# Side-chain requirements of a minibinder against prefoldin subunit 5

The target was prefoldin subunit 5 from the fungal family Dimargaritaceae. Its site lay mainly on helical segments near the two ends of the chain, where aromatic and aliphatic side chains were interspersed with polar and charged ones.

Target sequence: MADISAQIAKYEAFVTDQLQPDLATVLADRDAVYERIAEYLKLRNNIEILDRQQLTSLKTQVDLGSNFYVQAHVPDTTYVYVNVGQGFHLQMTHAEALEYIARKDTQLQGQADKLSQKANHIKAQIRTVYLALAEIMQLGAGKP

The starting minibinder had 67 residues and met the site with two helices.

Starting sequence: NNMTKKEQNEFGYEIMLEIVAIFSKLLPRKTAEFIEEGTEKSLQETLDTTSTLKKAISFAQEYKDKL

Predicted starting complex, target first:
């Protein structure tokens, strides 16, 4: 006689021990991609504020810790420094930065879409296992 | 349990083959119910069973390919 309880435990272990951890990893990777997208959107917005308000110089405060601040002067906002990966920042005009951000956004959105597809594939496996569990439990209940 | 990746794929293959067997037996019963009853519900159950069987077969093949 088949041991329905053992079969249920086996299928649940497959979901809990393999599929759910794999899904969590994929979703965490996707979250990291969205966080980078958000960083670029913040940079784009700041560049657009500089352009819209014609801000060619800035004064700001830099926190040194222990409630001490110094004023920093940005004498020229013509260029921005953009993190392009691997610890590198490149000097760009506003137009160059906006174009780079647009290309990077397209690339990152594509990566997020691929990770979403991978997540959906894992979710489909989990659903398939639960549909099988529902059938197994109907057989154990004697339902024709 | 400290299963290797290969052992995880072997387990996934085993599980998906068992699921294929479950829905392979279920589908003829659902088809017969639809032929006898002719309801929208019995048709949808047959289509859902077919879709689940196709997915399980695809998942089984994917695990086999990783072995």
């Amino acid at each position: 006689m088949a041991d329905i309880s053992a079969q249920i435990a086996k299928y649940e272990a497959f979901v809990t021990d393999q599929l759910q951890p794999d899904l969590a990893t994929v979703l965490a990777d996707r979250d990291a991609v969205y966080e980078r997208i958000a960083e670029y959107l913040k940079l784009r917005n700041n560049i657009e504020i500089l352009d819209r308000q014609q801000l060619t110089s800035l004064k700001t405060q830099v926190d040194l810790g222990s409630n001490f601040y110094v004023q920093a002067h940005v004498p020229d906002t013509t260029y921005v420094y953009v993190n392009v990966g691997q610890g590198f920042h490149l000097q760009m005009t506003h137009a160059e930065a906006l174009e780079y951000i647009a290309r990077k956004d397209t690339q990152l959105q594509g990566q997020a879409d691929k990770l979403s597809q991978k997540a959906n594939h894992i979710k489909a496996q989990i659903r398939t296992v639960y549909l099988a569990l529902a059938e197994i439990m109907q057989l154990g209940a004697g339902k024709p | 349990n400290n299963m290797t990746k290969k052992e995880q794929n072997e387990f996934g293959y085993e599980i998906m083959l068992e699921i294929v067997a479950i829905f392979s037996k279920l589908l003829p019963r659902k088809t017969a119910e639809f032929i006898e009853e002719g309801t929208e519900k019995s048709l949808q159950e047959t289509l859902d069973t077919t879709s689940t069987l196709k997915k399980a077969i695809s998942f089984a093949q994917e695990y086999k390919d990783k072995l």

Binder helix 1 ran from target Q18, past K10, Y11 and F14, to E135 and I136. Helix 2 lay along the target's C-terminal segment between H121 and L131. Each design was made from, and compared with, the best one so far, called the baseline. None of these binders was made or assayed, and all structures and binding effects were computed.

## 1. E18K

Binder E18, on helix 1, formed a salt bridge with target K10 and both hydrogen-bonded to and rested against target Y11. With lysine in its place, the modelled interaction got weaker. K18 still touched Y11, but the polar bonds were gone. The charge reversal probably also replaced attraction to K10 with repulsion.

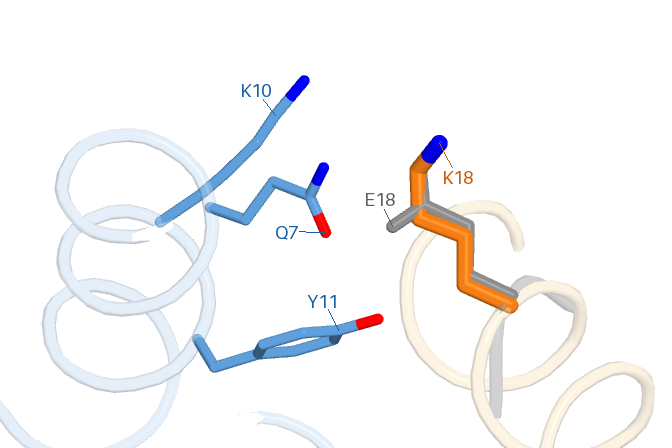
E18K, with the old side chain in gray, the new one in orange, and target Q7, K10 and Y11 in blue. In every panel, a dashed line is a polar contact in that particular model; the discussion ignores those that don't recur across predictions.

## 2. F11L and E62R

These edits replaced binder F11, which lay against target K10 and F14, and binder E62, which hydrogen-bonded to target H121. The pair weakened the modelled interaction. L11 reached only F14, and binder E18 stopped packing against target Y11, whereas R62 kept the hydrogen bond and added packing against H121. Reduced coverage by helix 1 was a plausible cause, although neither edit was isolated.

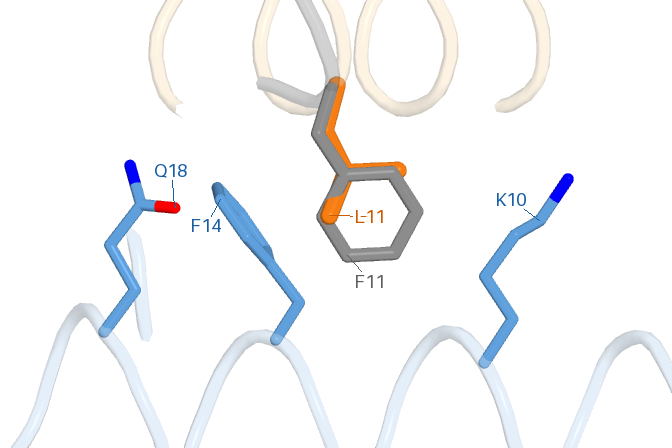
F11L beside target K10, F14 and Q18.

## 3. Y63L

Leucine replaced binder Y63, a helix 2 residue that touched target F14 and Q125 and hydrogen-bonded to the latter. The modelled interaction became far weaker, and the binder could no longer be placed reliably. Leucine is shorter and has no hydroxyl, so it presumably could not bridge the two target segments as tyrosine had.

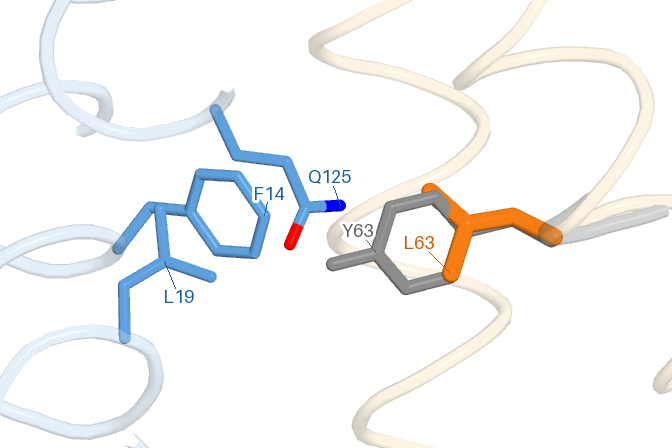
Y63L with target F14, L19 and Q125.

## 4. E18Y and F59V

E18Y changed the binder's partner for target K10 and Y11, while F59V shortened a helix 2 residue lying across target H121, A124, Q125 and T128. The result was a much weaker modelled interaction with no dependable binding geometry. Losing either the negative charge or the broad ring could have been responsible.

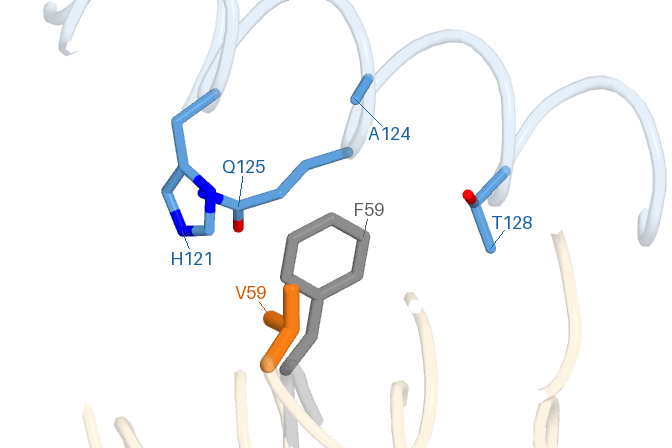
F59V against target H121, A124, Q125 and T128.

## 5. E18R and F59V

Arginine was next tried at binder E18, beside target K10 and Y11, again with valine replacing the ring that spanned target H121 to T128. The modelled interaction weakened sharply, leaving the complex uncertain. A positive charge near K10 was probably unfavorable, but the F59V edit shared with design 4 was an equally credible cause.

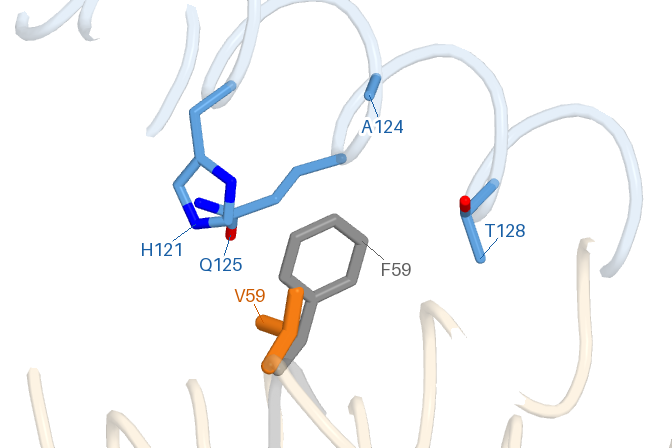
F59V and the surrounding target residues H121, A124, Q125 and T128.

## 6. I19Y and F59S

Binder I19 sat among target Y11, V129 and A132, and binder F59 covered the stretch around target A124. Changing them to tyrosine and serine made the modelled interaction far weaker. No trustworthy arrangement emerged. Tyrosine may have crowded a space suited to isoleucine, while serine may have left the neighboring surface uncovered.

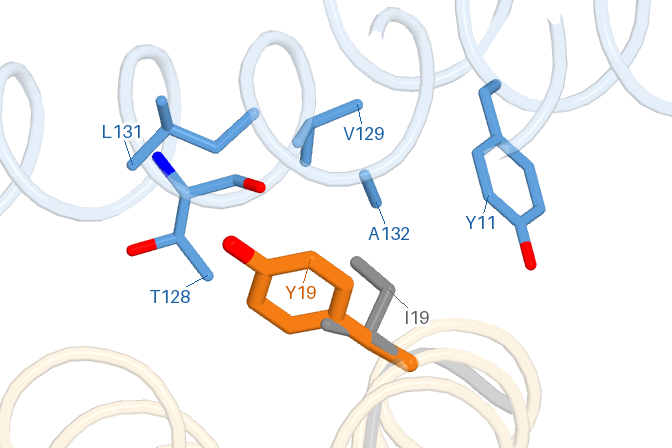
I19Y, laid onto the earlier design's pose, among target Y11, T128, V129, L131 and A132.

## 7. E18Q and I22A

E18Q neutralized the binder charge facing target K10, and I22A trimmed a helix 1 side chain touching target E135 and I136. Together they greatly weakened the modelled interaction, and the binder's position became unclear. Glutamine cannot form a salt bridge and alanine offers little nonpolar surface, so both edits may have contributed.

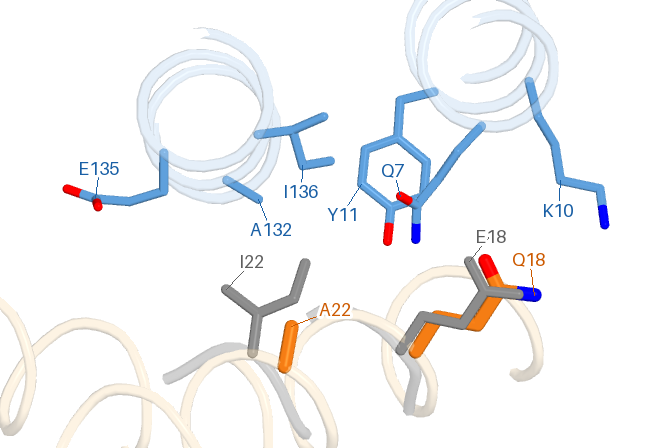
E18Q and I22A with target Q7, K10, Y11, A132, E135 and I136.

## 8. F23L and L26M

Further along helix 1, these edits altered binder F23, which contacted target L131, A132 and E135, and binder L26, which also met E135. The modelled interaction came out weaker. L23 retained only L131, while M26 stayed against E135. New contacts appeared elsewhere: binder I22 with target Y11, binder T52 with target T128, and a salt bridge from binder R29 to E135. They apparently did not compensate, perhaps because the ring's coverage mattered more.

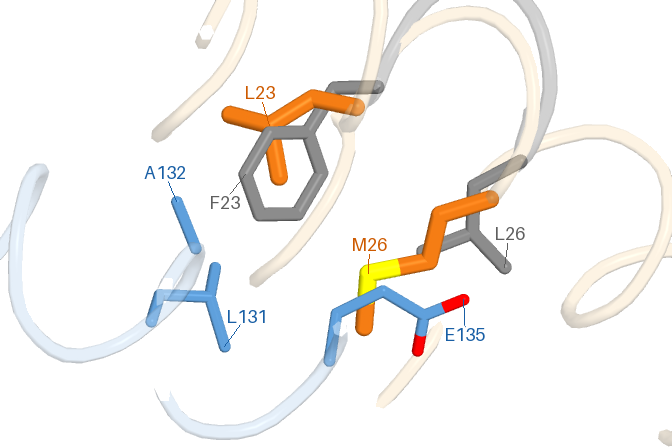
F23L and L26M facing target L131, A132 and E135.

## 9. F23L and E62L

Leucines replaced both binder F23, beside target L131, A132 and E135, and binder E62, the hydrogen-bond partner of target H121. A far weaker modelled interaction followed, without a reliable pose. The drop exceeded that in design 8, suggesting a role for a polar group at position 62, although the designs also differed at position 26.

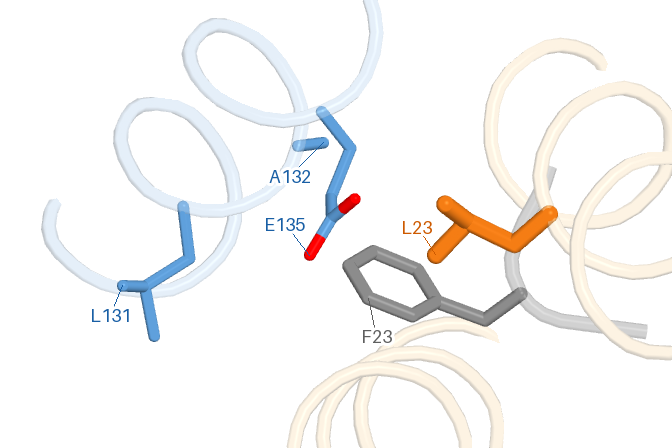
F23L near target L131, A132 and E135.

## 10. T52F and F59L

On binder helix 2, a ring was introduced at T52, which touched target L131, and removed from F59, which lay over target H121 to T128. The modelled interaction got much weaker, and its contacts could not be assigned with confidence. Leucine may have been a poor substitute for the flat ring, or F52 may have been too bulky.

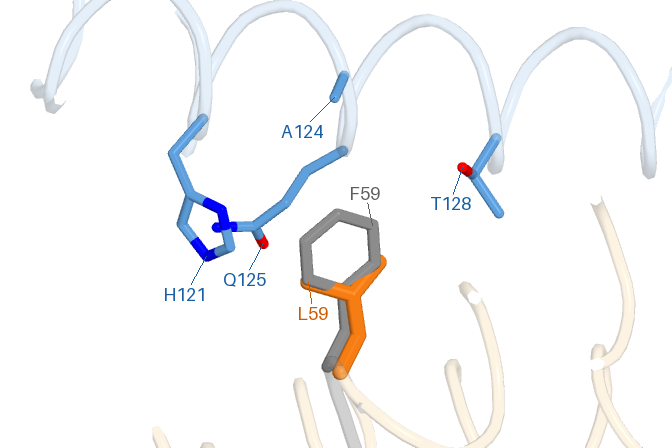
F59L alongside target H121, A124, Q125 and T128.

## 11. I15G and Y63F

I15G removed the binder side chain nestled against target K10, Y11 and F14, while Y63F removed the hydroxyl from the residue hydrogen-bonded to target Q125. This left the modelled interaction far weaker and the binding mode unresolved. Glycine sacrifices packing and tends to destabilize helices, so the loss could not be attributed to the hydroxyl alone.

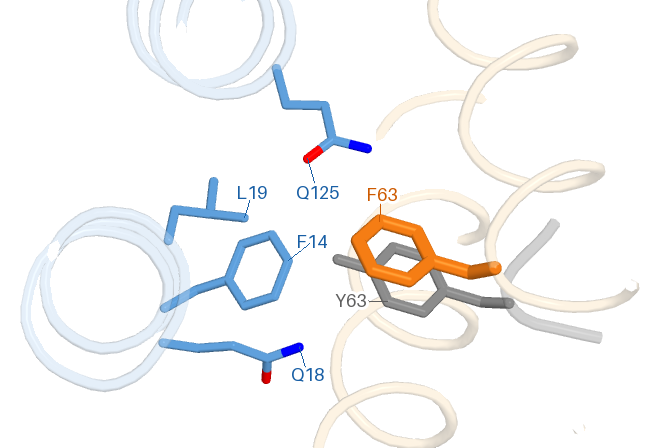
Y63F with target F14, Q18, L19 and Q125.

## 12. K55A

Binder K55, on helix 2, only grazed target T128. When it became alanine, the modelled interaction got stronger, and K55A entered the baseline. A55 remained marginal to the interface, but binder I19 now reached T128. Replacing a long, charged side chain with a small, helix-favoring one may have let the surfaces settle together better.

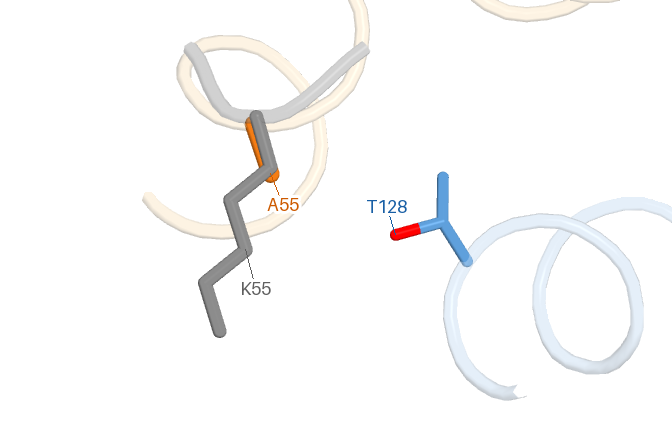
K55A next to target T128.

## 13. M16F

Phenylalanine replaced binder M16, a helix 1 residue resting against target Q125. The modelled interaction was essentially unchanged, and the baseline stood. F16 reached target F14, Q125, T128 and V129, but binder I19 lost its contact with T128. The ring may have redistributed packing without improving the overall fit.

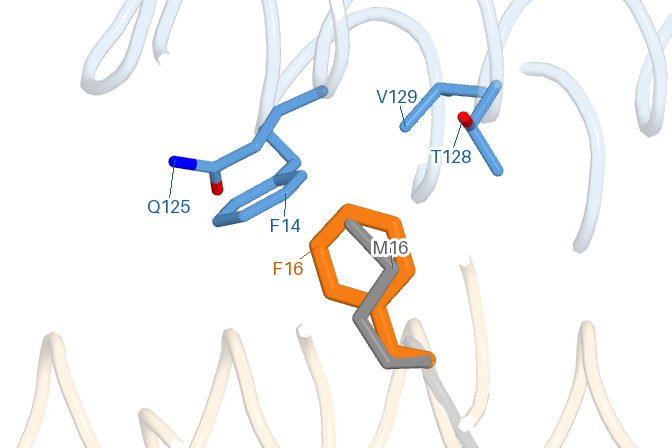
M16F among target F14, Q125, T128 and V129.

## 14. I22Y and F59L

I22Y enlarged the binder residue against target E135 and I136, and F59L removed the ring that, in this baseline, covered target H121, A124 and Q125. The modelled interaction weakened greatly, with no convincing placement of the binder. Tyrosine may have fitted poorly, but the recurrence of large losses whenever F59 was replaced cast suspicion on that edit.

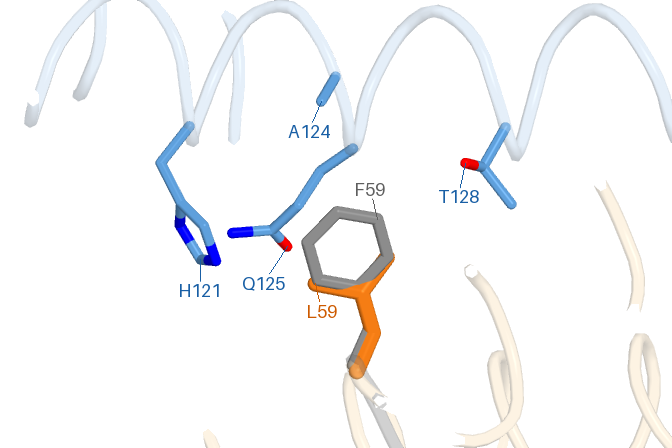
F59L opposite target H121, A124, Q125 and T128.

## 15. Y63M

Methionine was tried at binder Y63, the bridge between target F14 and Q125. It made the modelled interaction far weaker. M63 still touched F14 but neither packed against nor bonded to Q125. Binder M16 also lost Q125, binder Q8 lost its backbone hydrogen bond with target Q18, and binder E14 lost its salt bridge to target K10. Taken with Y63L, this suggested that tyrosine helped position the whole interface.

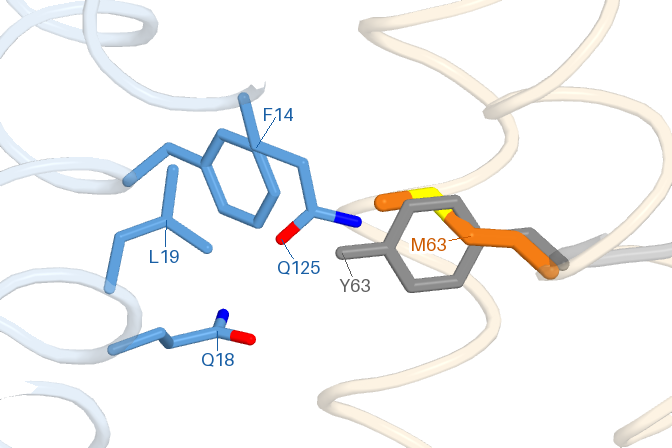
Y63M beside target F14, Q18, L19 and Q125.

## 16. F11M and E62R

Binder F11, against target K10 and F14, became methionine, and binder E62, bonded to target H121, became arginine. The modelled interaction was weaker than the baseline's. M11 kept K10 but lost F14, the reverse of leucine in design 2, while R62 again bonded to and packed against H121. The ring seemed better able to span K10 and F14, though E62R could have contributed to both losses.

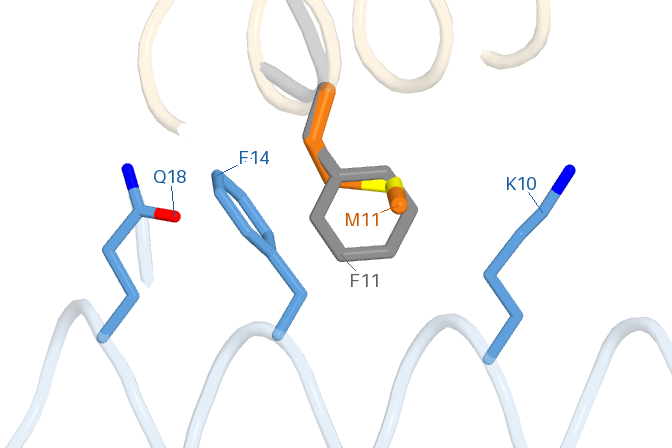
F11M with target K10, F14 and Q18.

## 17. M16F and F34Y

The edit at binder M16, which touched target Q125, returned alongside F34Y, at a helix 1 position with no persistent target contact. The modelled interaction grew stronger, and both edits joined the baseline. F16 again met target F14, Q125, T128 and V129 as binder I19 lost T128, and Y34 stayed out of steady contact. Comparison with design 13 pointed to F34Y, alone or in concert with F16, but the contacts did not explain the gain.

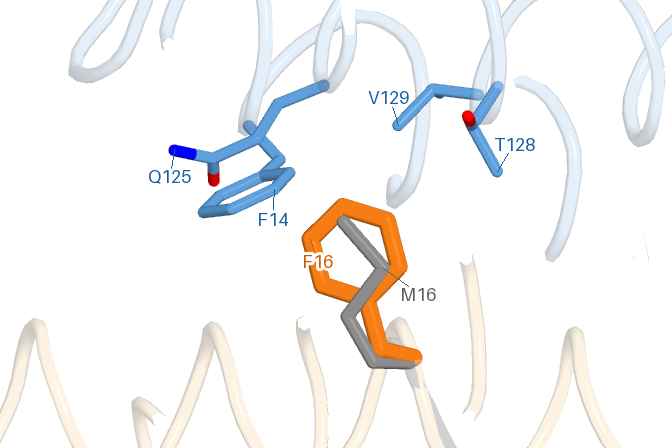
M16F facing target F14, Q125, T128 and V129.

## 18. N1S and P28K

N1S altered the binder's N-terminal loop where it brushed target D17, and P28K replaced a helix 1 proline lacking stable target contact. The strength of the modelled interaction stayed about the same, so neither edit was retained. Neither new residue engaged the target. Binder I22 gained packing and binder R29 a salt bridge with target E135, perhaps offset by binder F23 losing E135 and binder T52 losing target L131.

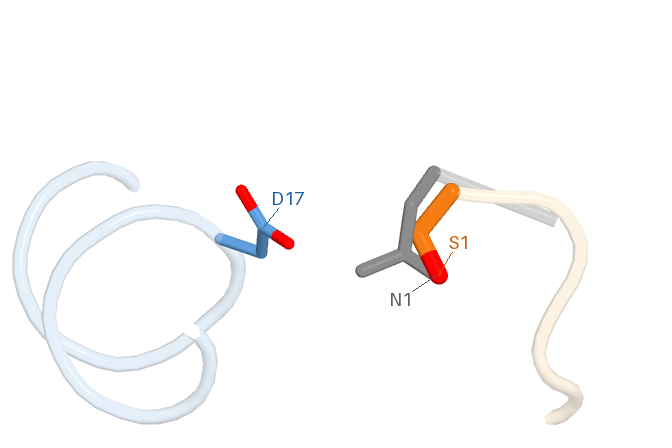
N1S near target D17.

## 19. N1S and Y13A

Serine again replaced binder N1, at the edge of target D17, while alanine replaced binder Y13, a helix 1 residue with no lasting target contact. The modelled interaction strengthened, and this design became the baseline. Neither S1 nor A13 steadily touched the target, so the contacts offered no explanation. Alanine may have favored the helix, but its effect was not isolated.

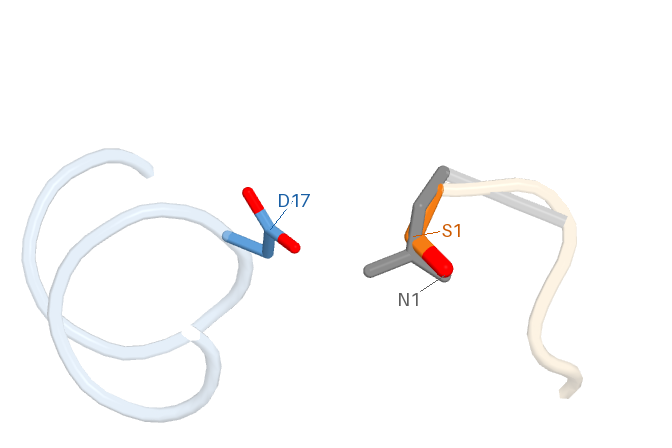
N1S and target D17.

## The resulting binder

Design 19 was the best overall, carrying N1S, Y13A, M16F, F34Y and K55A. Its modelled interaction was far stronger than that of the starting binder, and its interface was predicted with confidence.

Final sequence: SNMTKKEQNEFGAEIFLEIVAIFSKLLPRKTAEYIEEGTEKSLQETLDTTSTLKAAISFAQEYKDKL

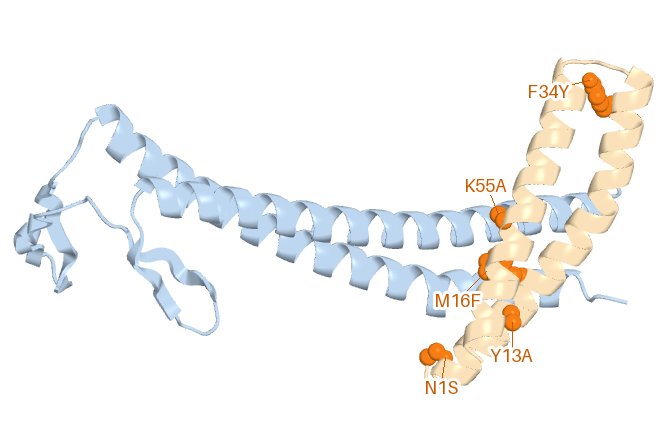
The final complex, with the target in pale blue, the binder in pale orange, and side chains that differ from the start as orange spheres.

## What the predictions favored

The predictions favored an aromatic and aliphatic binder face spanning both target segments. The clearest requirement was tyrosine at binder position 63, packing against target F14 and hydrogen-bonding to target Q125. Phenylalanine appeared preferable at binder positions 11, 23 and 59, as did isoleucine at 15, 19 and 22, although that evidence came from paired edits. Position 16 accepted either methionine or phenylalanine.

Around this core, the favored designs kept glutamate at binder position 18, facing target K10 and Y11. They also retained binder E14 against K10, binder Q8 against target Q18, and a hydrogen-bonding residue at binder position 62 for target H121.

The edits to avoid were those that put a positive charge beside target K10 or exchanged the binder's interface rings for nonaromatic side chains, and probably those that greatly shrank or enlarged its core isoleucines. Predicted gains came with that core preserved and with edits at or beyond its margin, most clearly alanine at binder position 55.